# Fitting a minibinder to a helix and strand of shikimate kinase

How does a small protein cover greasy side chains while also satisfying the polar groups beside them? That is the problem at this site on shikimate kinase from Paracidovorax citrulli, where a helix bearing both kinds of side chain lies next to a strand. Burying hydrocarbon is generally favorable, but a polar group stripped of water needs a new partner.

Target sequence: MRGPQLSIHLIGLPGSGKSTVGRHLARRLGLPFIDSDHVIEQRIGGSIRGFFDREGEAAFRDLEEEVILELTEANVPPQVLATGGGVVIRPGNRTRLRERGTVVYLNASPEEIFRHIRHDQTRPLLQVGSPLDRLRELQRERDPLYREAAHFVISPERGKNVAALVQHIAMQLELAGIRPPSP

Starting minibinder, 67 residues: GREELMAEIRPYIIEAKELHRILKNEKLSDEEKARKQKRRNEAIDEIFDLMDRAGVSAAELRRRFGL

Predicted structure:
């Protein structure tokens, strides 16, 4: 029997804070935190970028779909799951994420993401090409898919820290009757 | 005062719960869904604003409203 779904699935553009928000949210809710991109990298024994270069996007989406299926199986304990920015491309993933948990879309604007990414000097890839234009293109393509998959759409606000955002998300869940297990 | 601000929170809690029920159970156009999601977020923002003004923690709010 499926009761109210307690797993929380975070979706959103690359750089929208899914992993950072997800880790803090997991701690707040007393749940384990899982990052599907990390699981994918463990499975392939290397970087996602390297896999893309060798095998192409379609192969990556197949692998991503396998991992999402496994992480959302009915016997998986409640968790906070951060997902890759393109997880919503495959309709099977949208269905599984929505049916097997509560989906929160972190709807950070391309401009907000770019501002945060520019601050991270460890990402030299951001200095090649037009990352902001790429983010805008991704948003245009994917926003309808994120909204289709999402139960809650949260727009991180400028100046609000991670703790405040996590408290806001927790309130969203509490007022929807979605309650984490008590310790 | 503090009790008056706490009383102002209750309608926003009711609204956020009702909007969730509507979003979960009713067939809405994409535009209607987005508008109601935005309104629900605004109601929750008002709750936090009133909490800050009243000096009330989230734990106190949960105790008061059974959350």

All structures and binding effects here are computed rather than measured, so they may be mistaken. Each round edits the best design so far, the incumbent, and is judged against it.

## Round 1: K33Y

What happens when Lys33, in the binder's second helix, becomes tyrosine?

Result: The edit is predicted to be very damaging. Lys33 sits near the target's Arg98, so removing a like charge looks attractive, yet the variant cannot be placed reliably on the target. The contacts do not explain why.

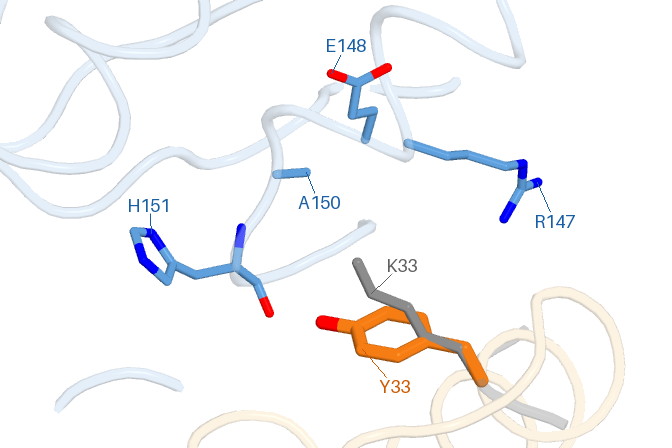
K33Y overlaid on the incumbent's pose, with the old side chain gray, the new one orange, and target Arg147, Glu148, Ala150 and His151 blue. Only one of the repeated predictions is pictured each time, with dashes for its possible hydrogen bonds; the description keeps to bonds found in a majority of the models.

## Round 2: N41L

How does leucine fare in place of Asn41, further along that helix?

Result: It ranks far lower. Asn41 hydrogen-bonds to the target's Val153 backbone and to Gln172, bridging strand and helix. Leucine is similar in size but cannot make these bonds, which may be why no dependable binding arrangement emerges.

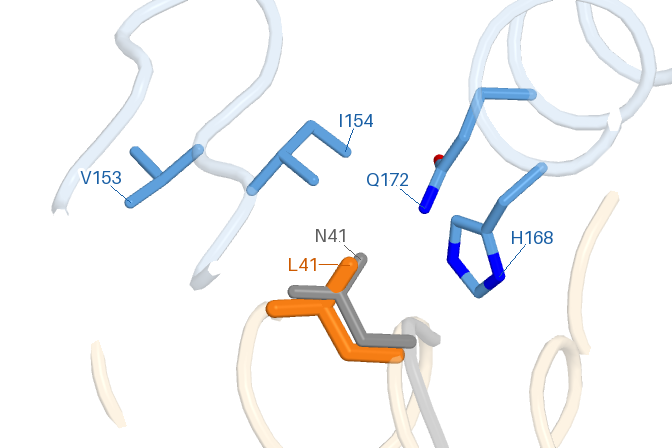
N41L overlaid on the incumbent's pose, with target Val153, Ile154, His168 and Gln172.

## Round 3: D45L

What about leucine one turn later, at binder Asp45?

Result: This is a much poorer predicted binder. Asp45 lies near the like-charged target Glu157, but also hydrogen-bonds to target His168. Leucine offers neither charge nor bond, and the binder's placement becomes uncertain. The bond may matter more than the repulsion.

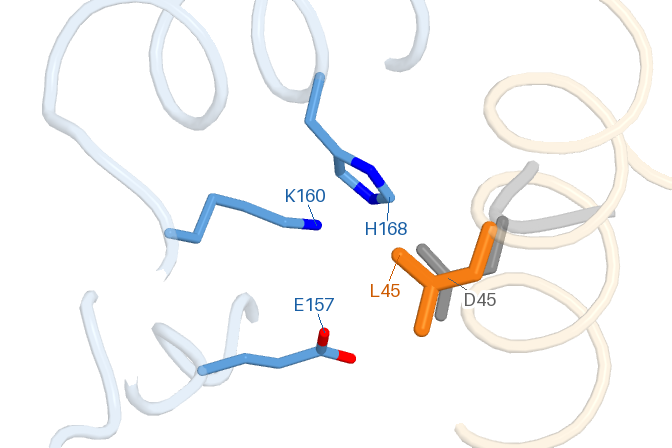
D45L overlaid on the incumbent's pose, near target Glu157, Lys160 and His168.

## Round 4: R40V

What follows if Arg40, in the binder's second helix, shrinks to valine?

Result: The edit is predicted to be tolerated, with no gain, so the incumbent stays. Arginine hydrogen-bonds to the side chain and backbone of target Gln172, which valine only grazes. Other binder residues may compensate: His20 now rests against target Gln172 and Leu175, and Asn41 bonds to target His168.

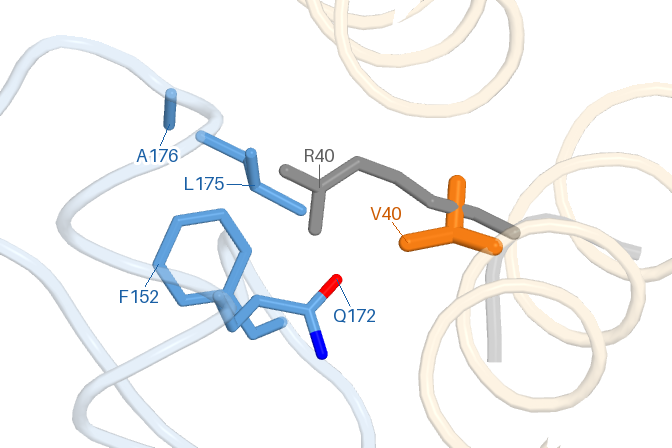
R40V beside target Phe152, Gln172, Leu175 and Ala176.

## Round 5: D45S

How does a small polar residue, serine, do at binder position 45?

Result: It comes out far behind in the prediction. Serine hardly reaches target Glu157 or His168, and binder Arg40 loses its bond to the target's Gln172 backbone. Both replacements for Asp45 remove the like charge and fare badly, suggesting that reaching His168 with a hydrogen bond counts for more.

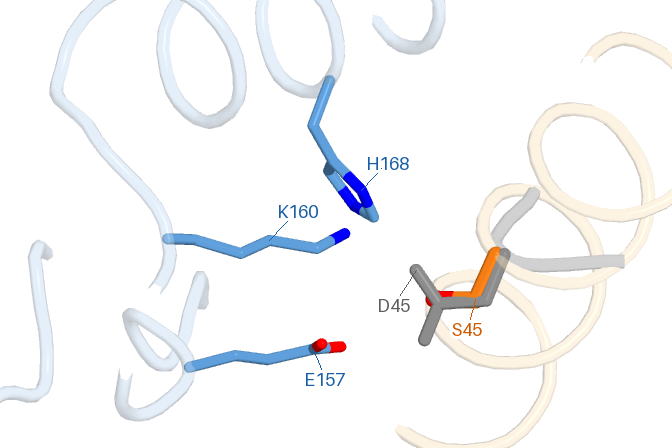
D45S with target Glu157, Lys160 and His168.

## Round 6: I13Y

What does tyrosine do in place of Ile13, in the binder's first helix?

Result: The variant ranks much lower. Tyrosine presses against target Leu175, which isoleucine only brushes, but binder Lys17 loses that same leucine and binder Phe48 leaves target His168. Binder Arg62 also moves away from the like-charged target Arg28. The bulky ring may win its contact by disturbing the wider fit.

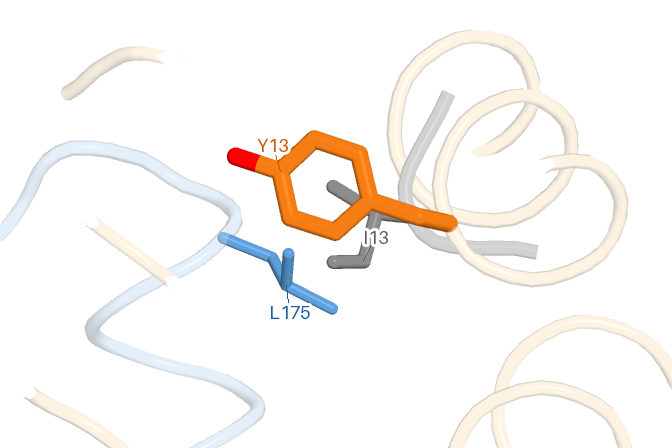
I13Y next to target Leu175.

## Round 7: L67N

What if the binder's last residue, Leu67, becomes asparagine?

Result: The change is predicted to be harmless, though no better, and is not kept. Leucine lies against target Leu175, whereas asparagine just skims target Glu174. In this design, the terminal loop's nonpolar contact seems dispensable.

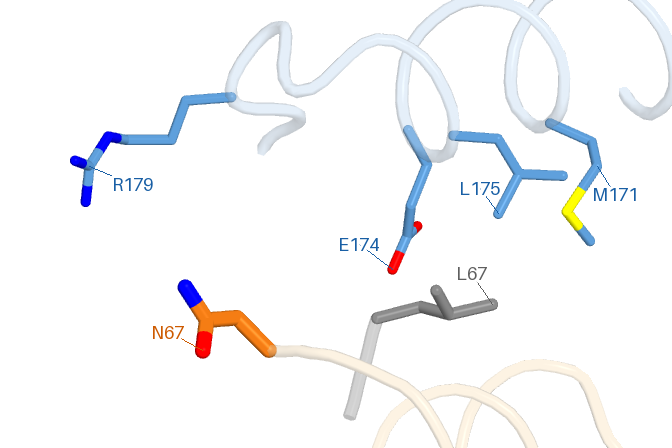
L67N with target Met171, Glu174, Leu175 and Arg179.

## Round 8: I44S

How does serine compare with Ile44, in the binder's second helix?

Result: Serine is predicted to be very harmful. Isoleucine nestles among target His168, Met171, Gln172 and Leu175. Serine bonds to His168 and touches Gln172, but gives up the methionine and leucine, while binder Arg40 loses its bonds to Gln172. New packing by binder Ile13 and Ile47 apparently cannot replace nonpolar cover at the center.

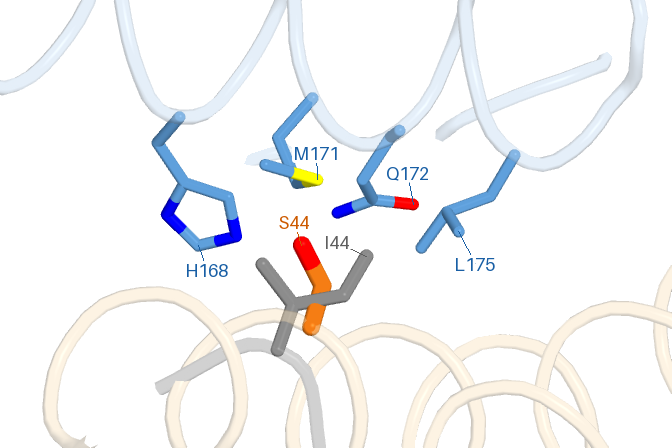
I44S among target His168, Met171, Gln172 and Leu175.

## Round 9: N41Y

Back at binder Asn41, what does tyrosine bring?

Result: The design falls far behind in the prediction, with no trustworthy model of the complex. Tyrosine can hydrogen-bond, but its hydroxyl sits much further out than asparagine's amide. Together with N41L, this suggests that bridging target Val153 and Gln172 takes a compact polar group.

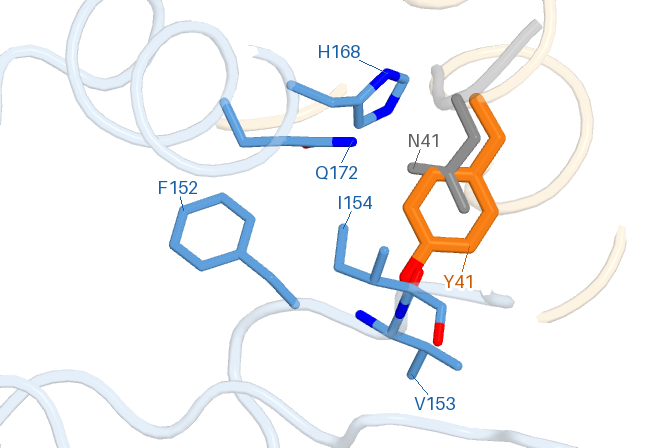
N41Y overlaid on the incumbent's pose, with target Phe152, Val153, His168 and Gln172.

## Round 10: L61M

What comes of exchanging Leu61, in the binder's third helix, for methionine?

Result: The two rank about level, and leucine stays. Methionine makes only glancing contact with target Met171, where leucine sits snugly. Binder Arg40 switches its backbone partner from target Gln172 to His151, and binder His20 and Ile44 lose some packing, with little net effect.

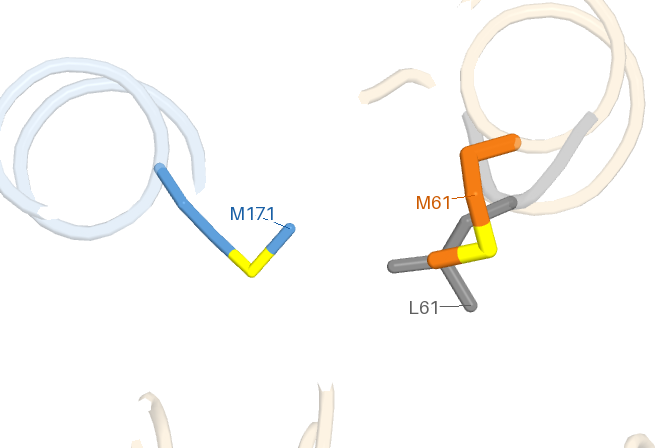
L61M beside target Met171.

## Round 11: R40E

What does reversing the charge of binder Arg40 do?

Result: Glutamate makes a far poorer predicted binder. It leans on target Phe152 and loses the bonds to target Gln172, while binder Ile44 parts from target Leu175. Valine loses those bonds without penalty, so the trouble may lie in the negative charge, perhaps through the cost of burying it against an aromatic ring.

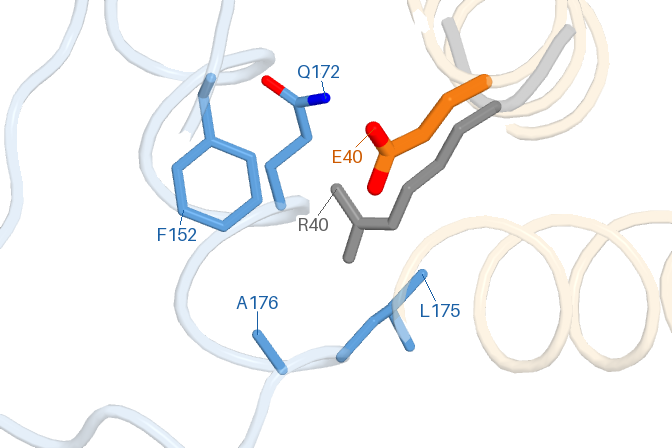
R40E with target Phe152, Gln172, Leu175 and Ala176.

## Round 12: A58M

What if Ala58, in the binder's third helix, grows into methionine?

Result: The edit is predicted to be advantageous, and the variant becomes the incumbent. Alanine has no consistent contact, whereas methionine reaches target Met171 and Glu174. Its long, flexible side chain probably helps by covering more of the target helix without displacing neighbors.

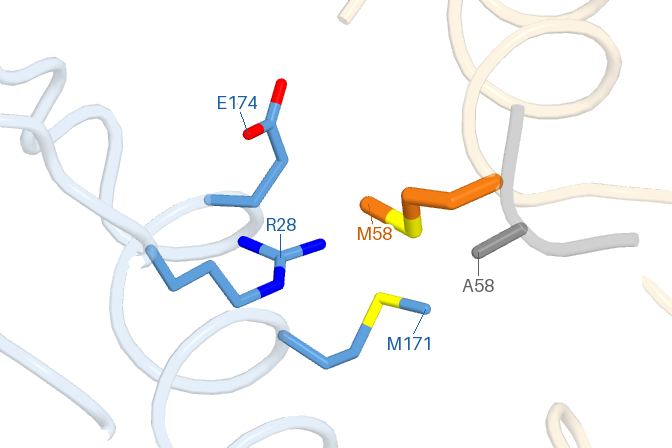
A58M with target Arg28, Met171 and Glu174.

## Round 13: L67V

With Met58 in place, how does valine do at the binder's terminal Leu67?

Result: It ranks lower and is dropped. In this incumbent, Leu67 contacts target Glu174 and Leu175, and its backbone hydrogen-bonds to target Arg179. Valine keeps the packing but loses the bond. That bond is absent from the starting design, which may explain why L67N is tolerated there.

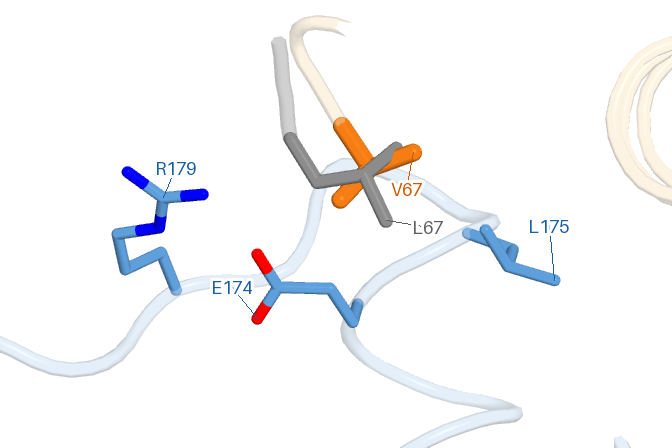
L67V near target Glu174, Leu175 and Arg179.

## Round 14: I44V

What is the effect of trimming binder Ile44 to valine?

Result: Valine comes out ahead in the prediction and joins Met58 in the incumbent. It releases target Leu175 but, unlike serine, still fits against His168, Met171 and Gln172. Binder Arg40 trades the backbone of target Gln172 for that of His151, and binder His20 leaves target Phe152. A smaller side chain that remains nonpolar may let the helices settle together better.

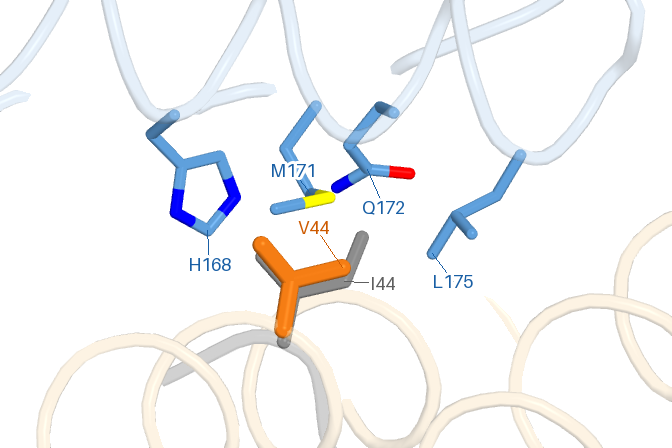
I44V among target His168, Met171, Gln172 and Leu175.

## Round 15: V56A

What happens when Val56, in a binder loop, becomes alanine?

Result: The edit is predicted to be neutral and is not carried forward. Neither residue makes lasting contact with the target, consistent with a position outside the interface.

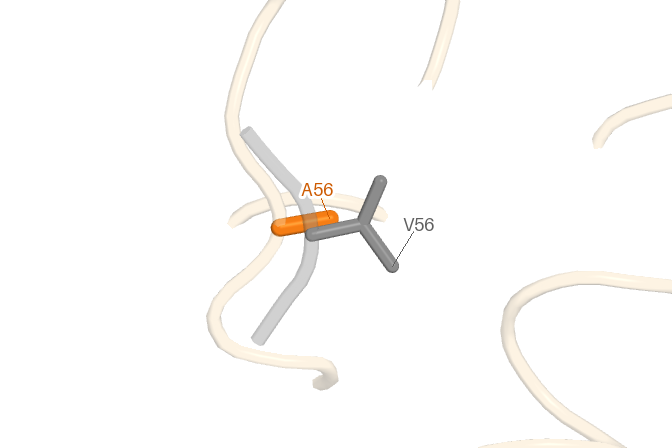
V56A, with no target residue near enough to draw.

## Round 16: F48L

How does leucine compare with Phe48, in the binder's second helix?

Result: It gives a better predicted binder, which takes over as incumbent. Leucine meets the same target residues, Gln167, His168 and Met171, and binder Ile47 and Met51 now close onto Met171 too. Removing the ring plausibly makes room for these neighbors.

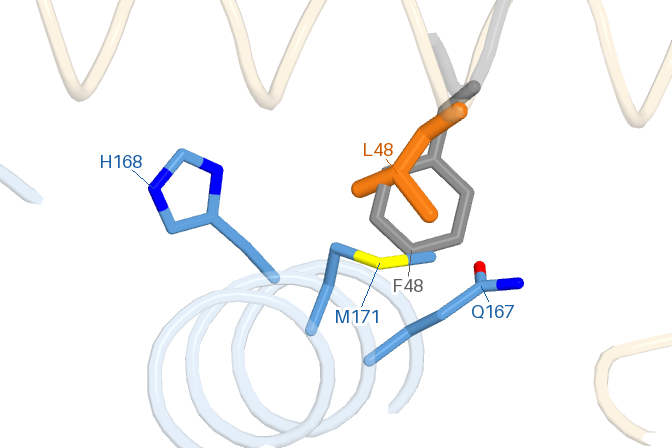
F48L against target Gln167, His168 and Met171.

## Round 17: K17R

What does arginine change at Lys17, in the binder's first helix?

Result: The ranking is essentially unchanged, so lysine remains. In this incumbent lysine scarcely meets target Leu175, while arginine lies against it. An added contact need not improve a design.

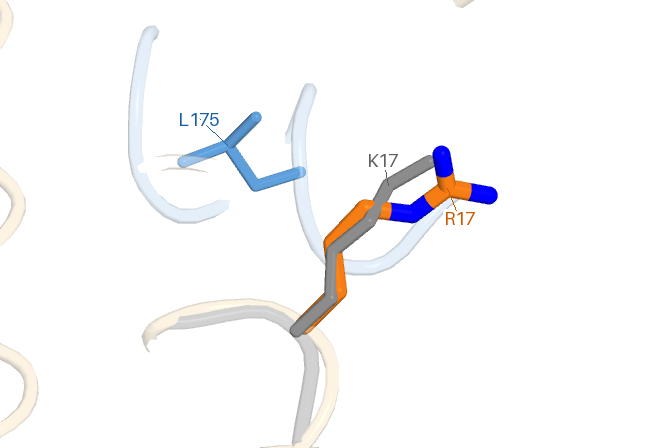
K17R beside target Leu175.

## A58M/I44V/F48L

The best design overall carries A58M/I44V/F48L. It ranks far higher than the start, and its interface is predicted with confidence.

Final sequence: GREELMAEIRPYIIEAKELHRILKNEKLSDEEKARKQKRRNEAVDEILDLMDRAGVSMAELRRRFGL

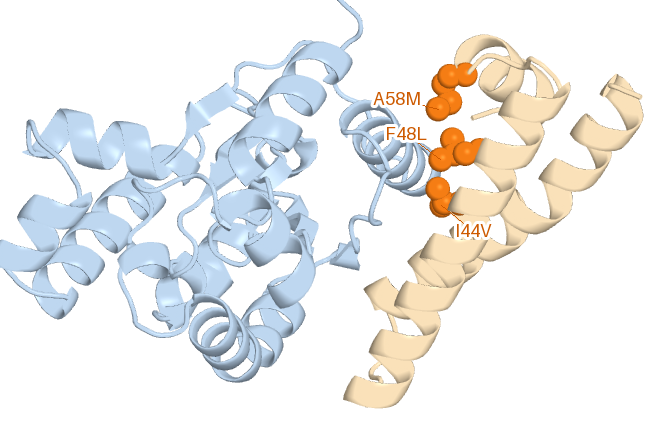
The whole final complex, with the target pale blue, the binder pale orange, and the A58M/I44V/F48L side chains as orange spheres.

So what does this target want? The predictions favor nonpolar side chains gathered around its Met171: modestly sized Val44 and Leu48 at the binder's center, supported by Ile47, Met51, Met58 and Leu61. Alongside these, they favor polar groups with suitable reach, with binder Asn41 bridging target Val153 and Gln172, and binder Asp45 bonding to target His168. Binder Gln37 on target Val153 and the salt bridge from binder Arg62 to target Glu174 also persist, though no edit tests them.

Binder position 40 accepts arginine or valine, but the predictions disfavor glutamate there. They also argue against serine at 44, tyrosine at 13, valine at 67, and replacing Lys33 or Asp45 merely because a like charge lies nearby.